# A minibinder on the acidic surface of cofilin

The starting design was a helical minibinder of 78 residues that laid its first two helices against cofilin, an actin-binding protein.

Target sequence: MSRSGVAVADESMKAFNDLKLGKKYKFVLYGLNDSKTEIIVKETSDAQDYDAFLEKLPEDDCLYAVYDFEYEIGGNEGKRSKIIFYTWSPDTAPVRAKMVYASSKDALRRALNGVSTDIQGTDFSEVAYESVLDRVSKGAGSH

Starting binder sequence: NEEEDEKEIRRDRFRKKILEAIEEFMKRKGYRNPKKVRRFIRILERLAKKMKDPGTKKEVRKALERARKILKELEKEQ

A model of the two together, with the target as the first chain:
Amino acid sequence: MSRSGVAVADESMKAFNDLKLGKKYKFVLYGLNDSKTEIIVKETSDAQDYDAFLEKLPEDDCLYAVYDFEYEIGGNEGKRSKIIFYTWSPDTAPVRAKMVYASSKDALRRALNGVSTDIQGTDFSEVAYESVLDRVSKGAGSH
Amino acid sequence: NEEEDEKEIRRDRFRKKILEAIEEFMKRKGYRNPKKVRRFIRILERLAKKMKDPGTKKEVRKALERARKILKELEKEQ
């Protein structure tokens, strides 16, 4: 019986806090270690271009990510930022990876305080800048 | 310079992957949500501005024309 499930590495929490509180990183990429027992940091970056983040998402494997997403409201010079959590699970990833990452998501997500928006991505159009902007600027279900 | 050119080539390769994802979605699914098609149009418009490779840029513009046509048909059906 797997009571504890996957653990979250101390460095994973440190990297998130460096992004959220220290503004040290623009994004953090997470994944499972080789034994699938722990969620670890795969990469951190302060690159400001959203396309730089998208380039890091593998076409044939799964990841989680957090991104400090800045955007403007209606062009009135008000800038906002929101922390986005991504579950990246492309259709071409191995089925077992998709299953393991889906079942491990809550362990990481519950540990990340201050995430405002969750995005499930299965192809690049779902995580494109315009897709994320729609989510954060209008709120879900806007009519 | 050569480093800037290499970065732009890498970015164009990635932009092509975004184009391919949109085209595959529109081709595989009979899903015809006007809001999603409008989003694809915005993505394609940005790609058309940023893409440097002429051949791929032309592909983006063709996909944009197709998406606009689809949107127009969907709005008539409302």

The structures and the changes in binding all came from computer prediction, with nothing measured at the bench.

On binder helix 1, F14 rested against cofilin's L54, E55 and F124, and A21 touched its D123. The binder's R11 and K17 formed salt bridges with cofilin's E55 and E59, respectively. On helix 2, I43 lay against cofilin's A128 and E130, amid positive side chains: R39 and R42 paired with the target's D134, R46 with its D51 and E130, and K50 with its D51.

Every swap below was made in the binder, and each variant was compared with the best design so far.

## Round 1: A21I

A21I was predicted to be harmless, with no real gain either. On helix 1, alanine had touched cofilin's D123, whereas isoleucine leaned on its F124. There seemed to be room for a larger side chain, but the starting design remained the best so far.

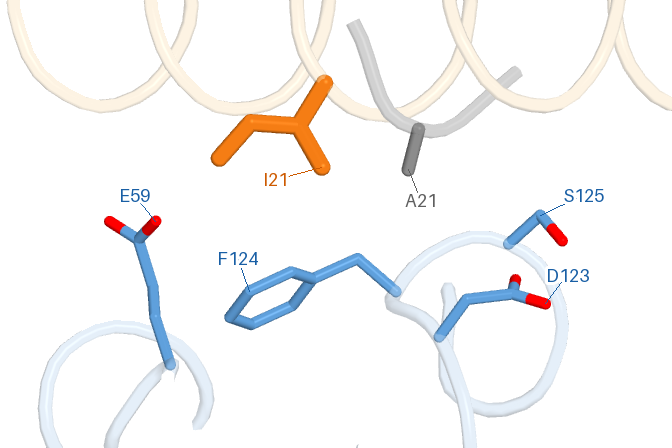
A21I near cofilin's D123 and F124, with the old side chain gray, the new one orange and target residues blue. The close-ups each come from a single predicted structure, whose polar contacts are dashed; only those that persist from model to model count as bonds in the text.

## Round 2: F14Y+I18W+I43R

F14Y+I18W+I43R was predicted to destabilize the complex severely. F14 and, more faintly, I18 had met cofilin's L54 and F124, so larger rings may have crowded that hydrophobic patch. Arginine also replaced the isoleucine facing the target's A128. The variant had no reliable placement, so none of these ideas could be checked against new contacts.

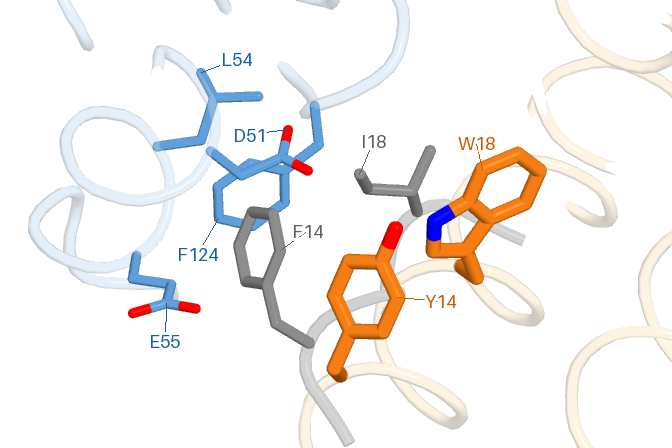
F14Y+I18W, overlaid on the earlier pose, beside cofilin's L54, E55 and F124.

## Round 3: R10A+F25Y+R46M

The prediction for R10A+F25Y+R46M was also very harmful. R10 and F25, on helix 1, had only brushed cofilin's E55 and D123, while R46 had bridged its D51 and E130. Methionine cannot form salt bridges, which made R46M a plausible suspect, though the swaps came together and the binding mode was left uncertain.

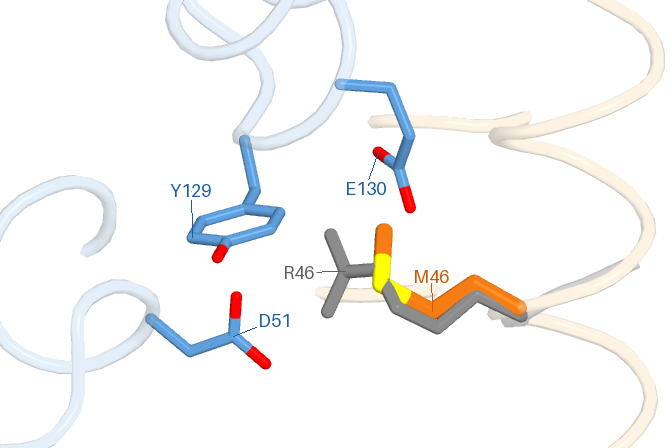
R46M, overlaid on the earlier pose, near cofilin's D51, Y129 and E130.

## Round 4: R11K+R39A+R46E

With R11K+R39A+R46E, the complex was predicted to be far less stable. Lysine kept the charge that had paired with cofilin's E55, but alanine removed the one facing its D134, and glutamate put a negative charge where R46 had met its D51 and E130. Lost attraction and new repulsion could both have contributed, although no dependable pose emerged.

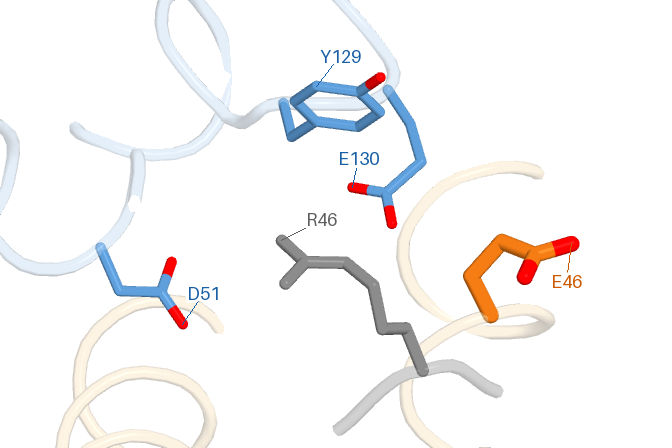
R46E with cofilin's D51, Y129 and E130.

## Round 5: F14W+R42K+I43L

F14W+R42K+I43L was predicted to do great harm. Each swap kept its chemical class but changed shape: a bigger ring at cofilin's L54 and F124, a shorter cation at its D134, and a differently branched side chain at its A128. With the docking unresolved, the cause could not be pinned down.

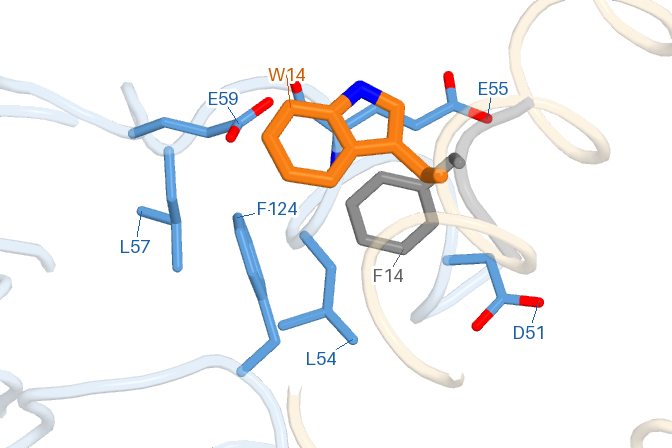
F14W, overlaid on the earlier pose, among cofilin's L54, E55 and F124.

## Round 6: F40Y+R42V+R46Q

Predicted stability fell with F40Y+R42V+R46Q. F40 had only grazed cofilin's S125, but the two arginines had tied helix 2 to the target's D134, D51 and E130. Their neutral replacements probably offered less to these acids, and the binder found no clear position.

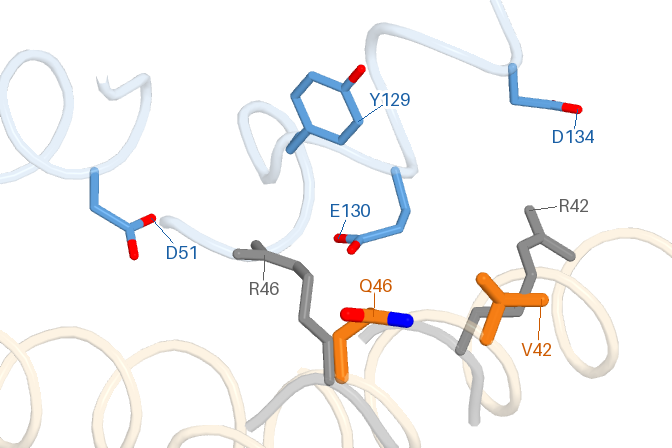
R46Q+R42V with cofilin's D51, E130 and D134.

## Round 7: I43R

On its own, I43R was predicted to be harmful. Isoleucine had rested on cofilin's A128 and E130, and the arginine variant could not be placed with confidence. A cation might seem a natural partner for E130, but with the binder's R39, R42 and R46 nearby, another may have been a poor fit.

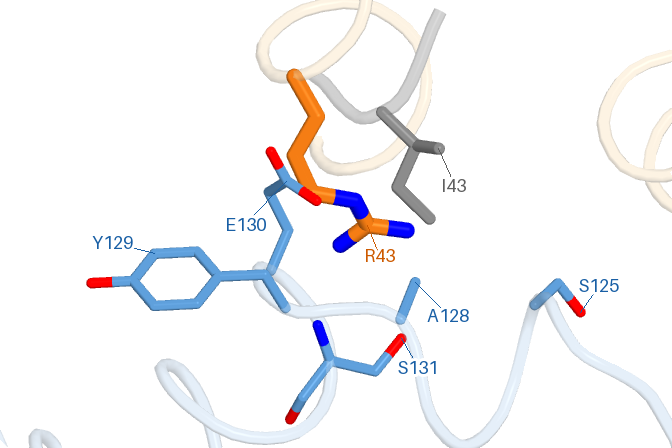
I43R, overlaid on the earlier pose, near cofilin's A128, Y129 and E130.

## Round 8: I18V+A21V+R46G

I18V+A21V+R46G was predicted to destabilize the complex, leaving its arrangement in doubt. The valines made modest size changes on helix 1, near cofilin's F124 and D123. Glycine was more drastic, since it removed the side chain that had reached the target's D51 and E130, and it also tends to loosen helices.

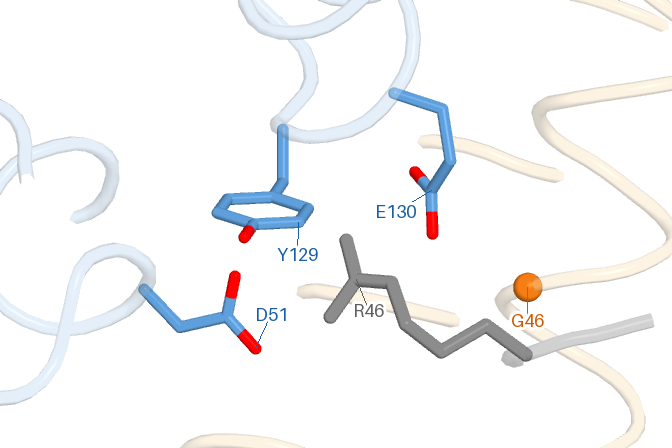
R46G with cofilin's D51, Y129 and E130.

## Round 9: R28N+F40T+I43H

For R28N+F40T+I43H, the predicted effect was again harmful. R28 lay in a binder loop without a lasting target contact, and F40 only skimmed cofilin's S125. Histidine may have fitted poorly against the target's A128 and E130, or losing the F40 ring may have disturbed the binder's own packing. No trustworthy pose was available to decide.

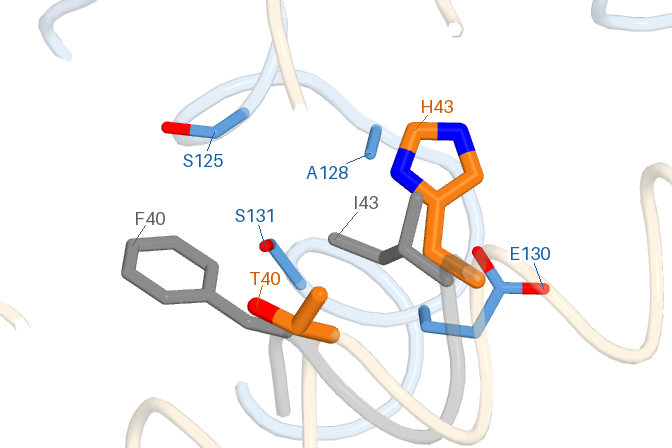
I43H+F40T near cofilin's S125, A128 and E130.

## Round 10: R42N

The single swap R42N was predicted to destabilize the complex. Arginine had lain along cofilin's E130 and paired with its D134. Asparagine is short, neutral and a poor helix former, so either the missing salt bridge or a less settled helix 2 could explain the loss. Its own contacts remained uncertain.

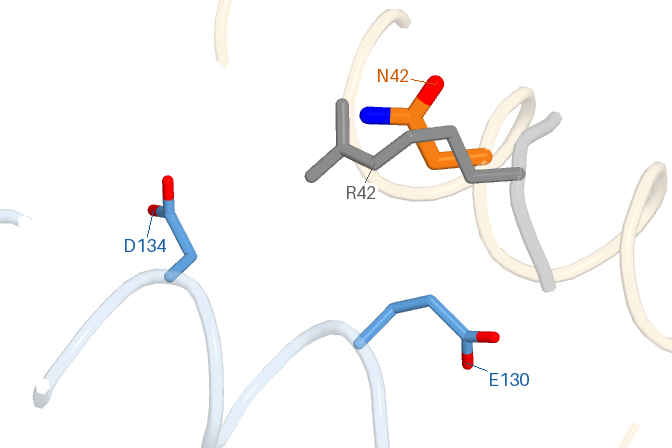
R42N with cofilin's E130 and D134.

## Round 11: K17N+R39E+R42I

A large drop in stability was predicted for K17N+R39E+R42I. These swaps removed the charge paired with cofilin's E59 and both arginines paired with its D134, putting an acid in place of one. A weaker electrostatic match was a likely reason, though the variant gave no firm pose.

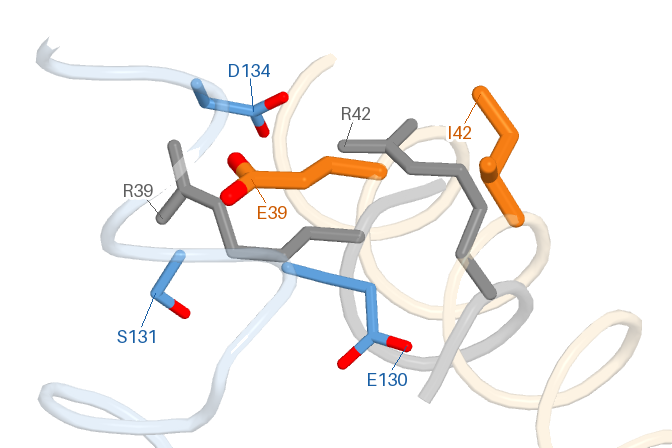
R39E+R42I, overlaid on the earlier pose, near cofilin's E130, S131 and D134.

## Round 12: I43L

Even I43L alone was predicted to be harmful, and the binder's placement became unclear. Leucine is as large and about as hydrophobic as isoleucine, but branches farther from the backbone. The site at cofilin's A128 and E130 therefore seemed sensitive to side-chain shape.

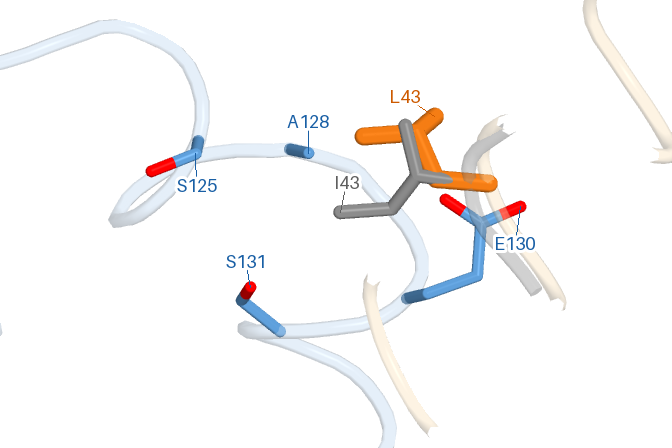
I43L, overlaid on the earlier pose, near cofilin's A128 and E130.

## Round 13: K17M+I18V+I22W

K17M+I18V+I22W was predicted to destabilize the complex. On helix 1, M17 touched cofilin's E59 and F124 but lacked lysine's salt bridge to E59. V18 also settled against F124, while W22 lost the faint touch that isoleucine had made on the target's S125. The added hydrophobic contact was apparently not enough, and no single swap could be blamed.

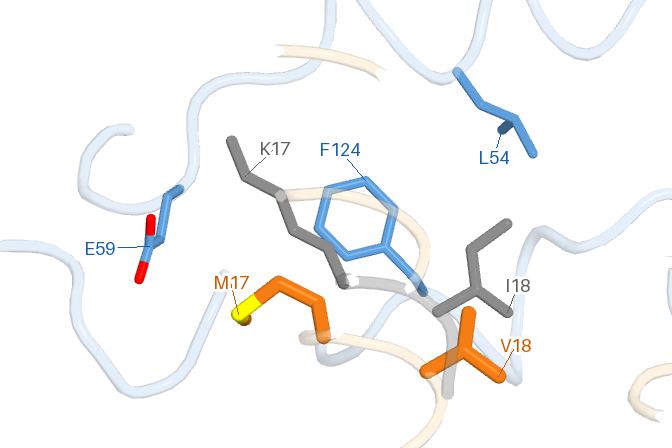
K17M+I18V with cofilin's L54, E59 and F124.

## Round 14: R46N

R46N, by itself, was predicted to be harmful. Asparagine had neither the length nor the charge with which arginine had reached cofilin's D51 and E130, and the pose became unreliable. Every variant lacking R46 had fared worse, suggesting that a long cation suited this spot. The starting design was still the best so far.

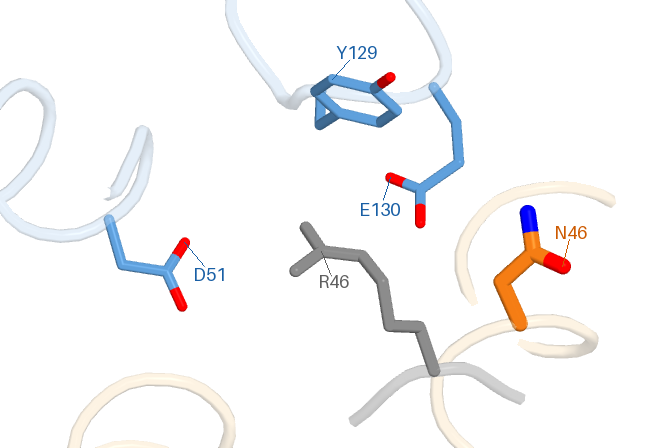
R46N with cofilin's D51, Y129 and E130.

## Round 15: I43E

I43E was predicted to stabilize the complex greatly, and it became the best design so far. Glutamate kept isoleucine's contacts with cofilin's A128 and E130 and added hydrogen bonds to the backbone of its Y129 and E130.

An acid might look misplaced on an acidic target. However, backbone NH groups near the start of a helix often lack partners, and a carboxylate can cap them. That probably happened here, and would explain why glutamate offered something that arginine, leucine and histidine did not.

Other contacts shifted too. The binder's R42 gained a salt bridge to cofilin's E130 as R46 let go of it, and A21 came against the target's F124 and S125.

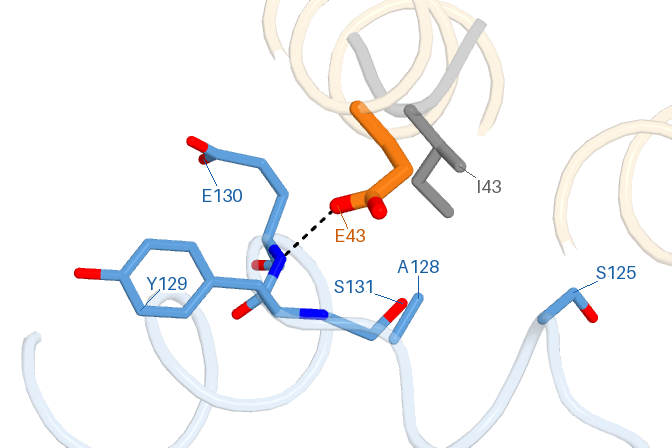
I43E with cofilin's A128, Y129 and E130.

## Round 16: F25K+R32L+R42A

Added to I43E, F25K+R32L+R42A was predicted to be helpful, and all three swaps were carried forward. F25 had only grazed cofilin's D123 and S125, whereas K25 formed salt bridges with its D123 and E126 and a hydrogen bond to S125. Lysine seemed well matched to this polar patch, though its effect was not isolated.

Binder loop position 32 had no persistent target contact before or after. A42 still touched cofilin's E130 but gave up the salt bridges to E130 and D134, so arginine was dispensable in this setting, despite round 10. Elsewhere, the binder's R10 paired with the target's E55, and K17 reached its F124.

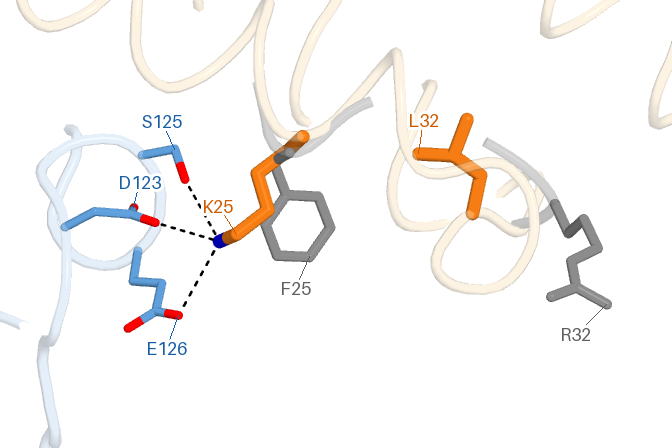
F25K+R32L, with cofilin's D123, S125 and E126 drawn.

## Round 17: F14W+A42I+E43D

F14W+A42I+E43D was predicted to be severely destabilizing and was dropped. Tryptophan again added bulk at cofilin's L54 and F124, and isoleucine added bulk at its E130. Aspartate kept the charge of E43 but may have been too short to reach the target backbone. Without a credible pose, all three remained suspects.

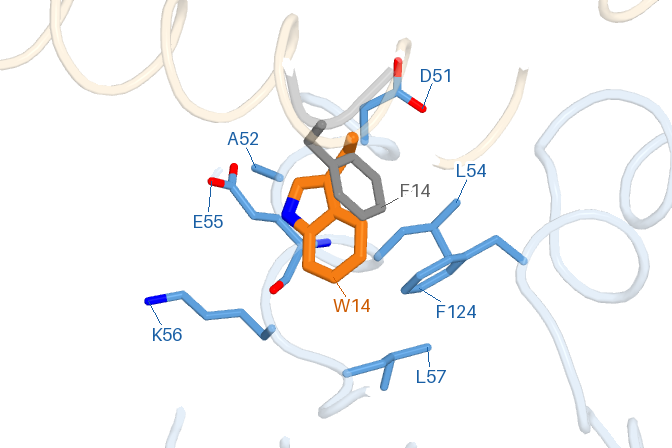
F14W, overlaid on the earlier pose, near cofilin's L54, E55 and F124.

## Round 18: R11K+F14V+R39V

The prediction for R11K+F14V+R39V was a more stable complex, making it the best design so far. By then R11 had been pairing with cofilin's D49 and touching its A52. K11 kept both interactions and also lay against the target's D49 and D51.

V14 retained phenylalanine's contacts with cofilin's L54, E55 and F124, and the binder's I18 now rested on F124 and A128, perhaps because the smaller side chain let helix 1 settle differently. V39 gave up arginine's salt bridge to the target's D134 but spread across its E130, S131 and D134. The binder's K50 also lost a salt bridge to cofilin's D49. Credit belonged to the combination.

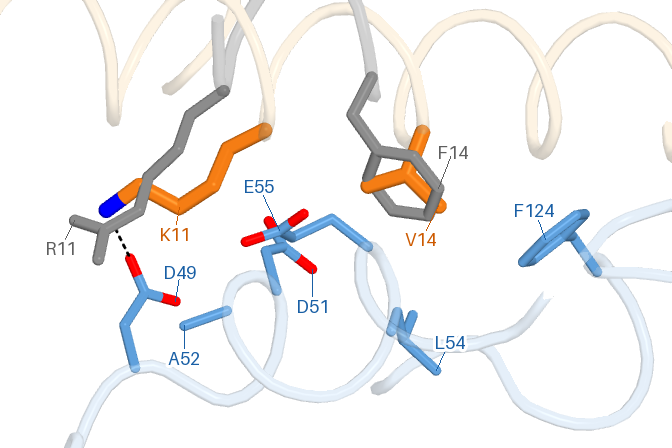
R11K+F14V with cofilin's D49, D51, A52, L54, E55 and F124.

## Round 19: K17L+I22L+K58A

K17L+I22L+K58A was predicted to be harmless but no improvement, and was not kept. L17 still touched cofilin's E59 and F124 without lysine's salt bridge, while the binder's R13 took up pairing with E59, possibly compensating. L22 sat more firmly on the target's S125 than isoleucine had. Position 58, on helix 3, made no lasting contact either way.

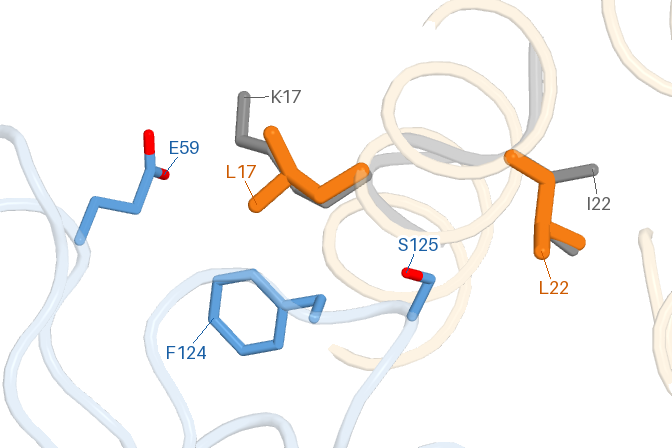
K17L+I22L with cofilin's E59, F124 and S125.

## The best design and what cofilin wants

The best design overall came from round 18 and carried R11K+F14V+F25K+R32L+R39V+R42A+I43E. Its modelled interface was confident, and the complex was predicted to be far more stable than at the start.

Final binder sequence: NEEEDEKEIRKDRVRKKILEAIEEKMKRKGYLNPKKVRVFIAELERLAKKMKDPGTKKEVRKALERARKILKELEKEQ

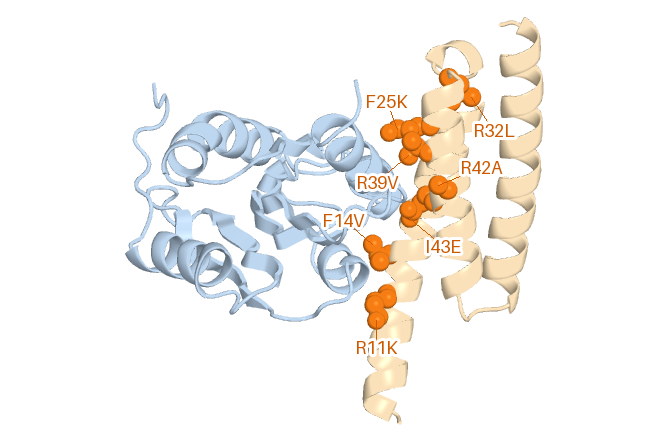
The whole final complex, with cofilin pale blue, the binder pale orange and the side chains that differ from the start as orange spheres.

The predictions favored, most clearly, glutamate at binder position 43, lying against cofilin's A128 and E130 and hydrogen-bonding to the backbone there. Arginine and leucine were each predicted to be harmful at that position, and histidine and aspartate appeared only in losing combinations.

They also favored positive side chains facing the target's acids. R46, paired with cofilin's D51, had the strongest support, since no variant replacing it matched the starting design. The binder's R10 met the target's E55, K11 its D49, R15 its D51, K17 its E59, and K25 its D123 and E126. Not every salt bridge was needed: compact V39 and A42 served near cofilin's E130 and D134 once E43 was present.

Against the hydrophobic patch at cofilin's L54 and F124, the predictions favored modest nonpolar side chains, the binder's V14 and I18, with A21 alongside. The things to avoid, on the evidence of combined swaps, were tyrosine or tryptophan at binder position 14, tryptophan at 18, and acids at 39 or 46, where they would face cofilin's own negative charges.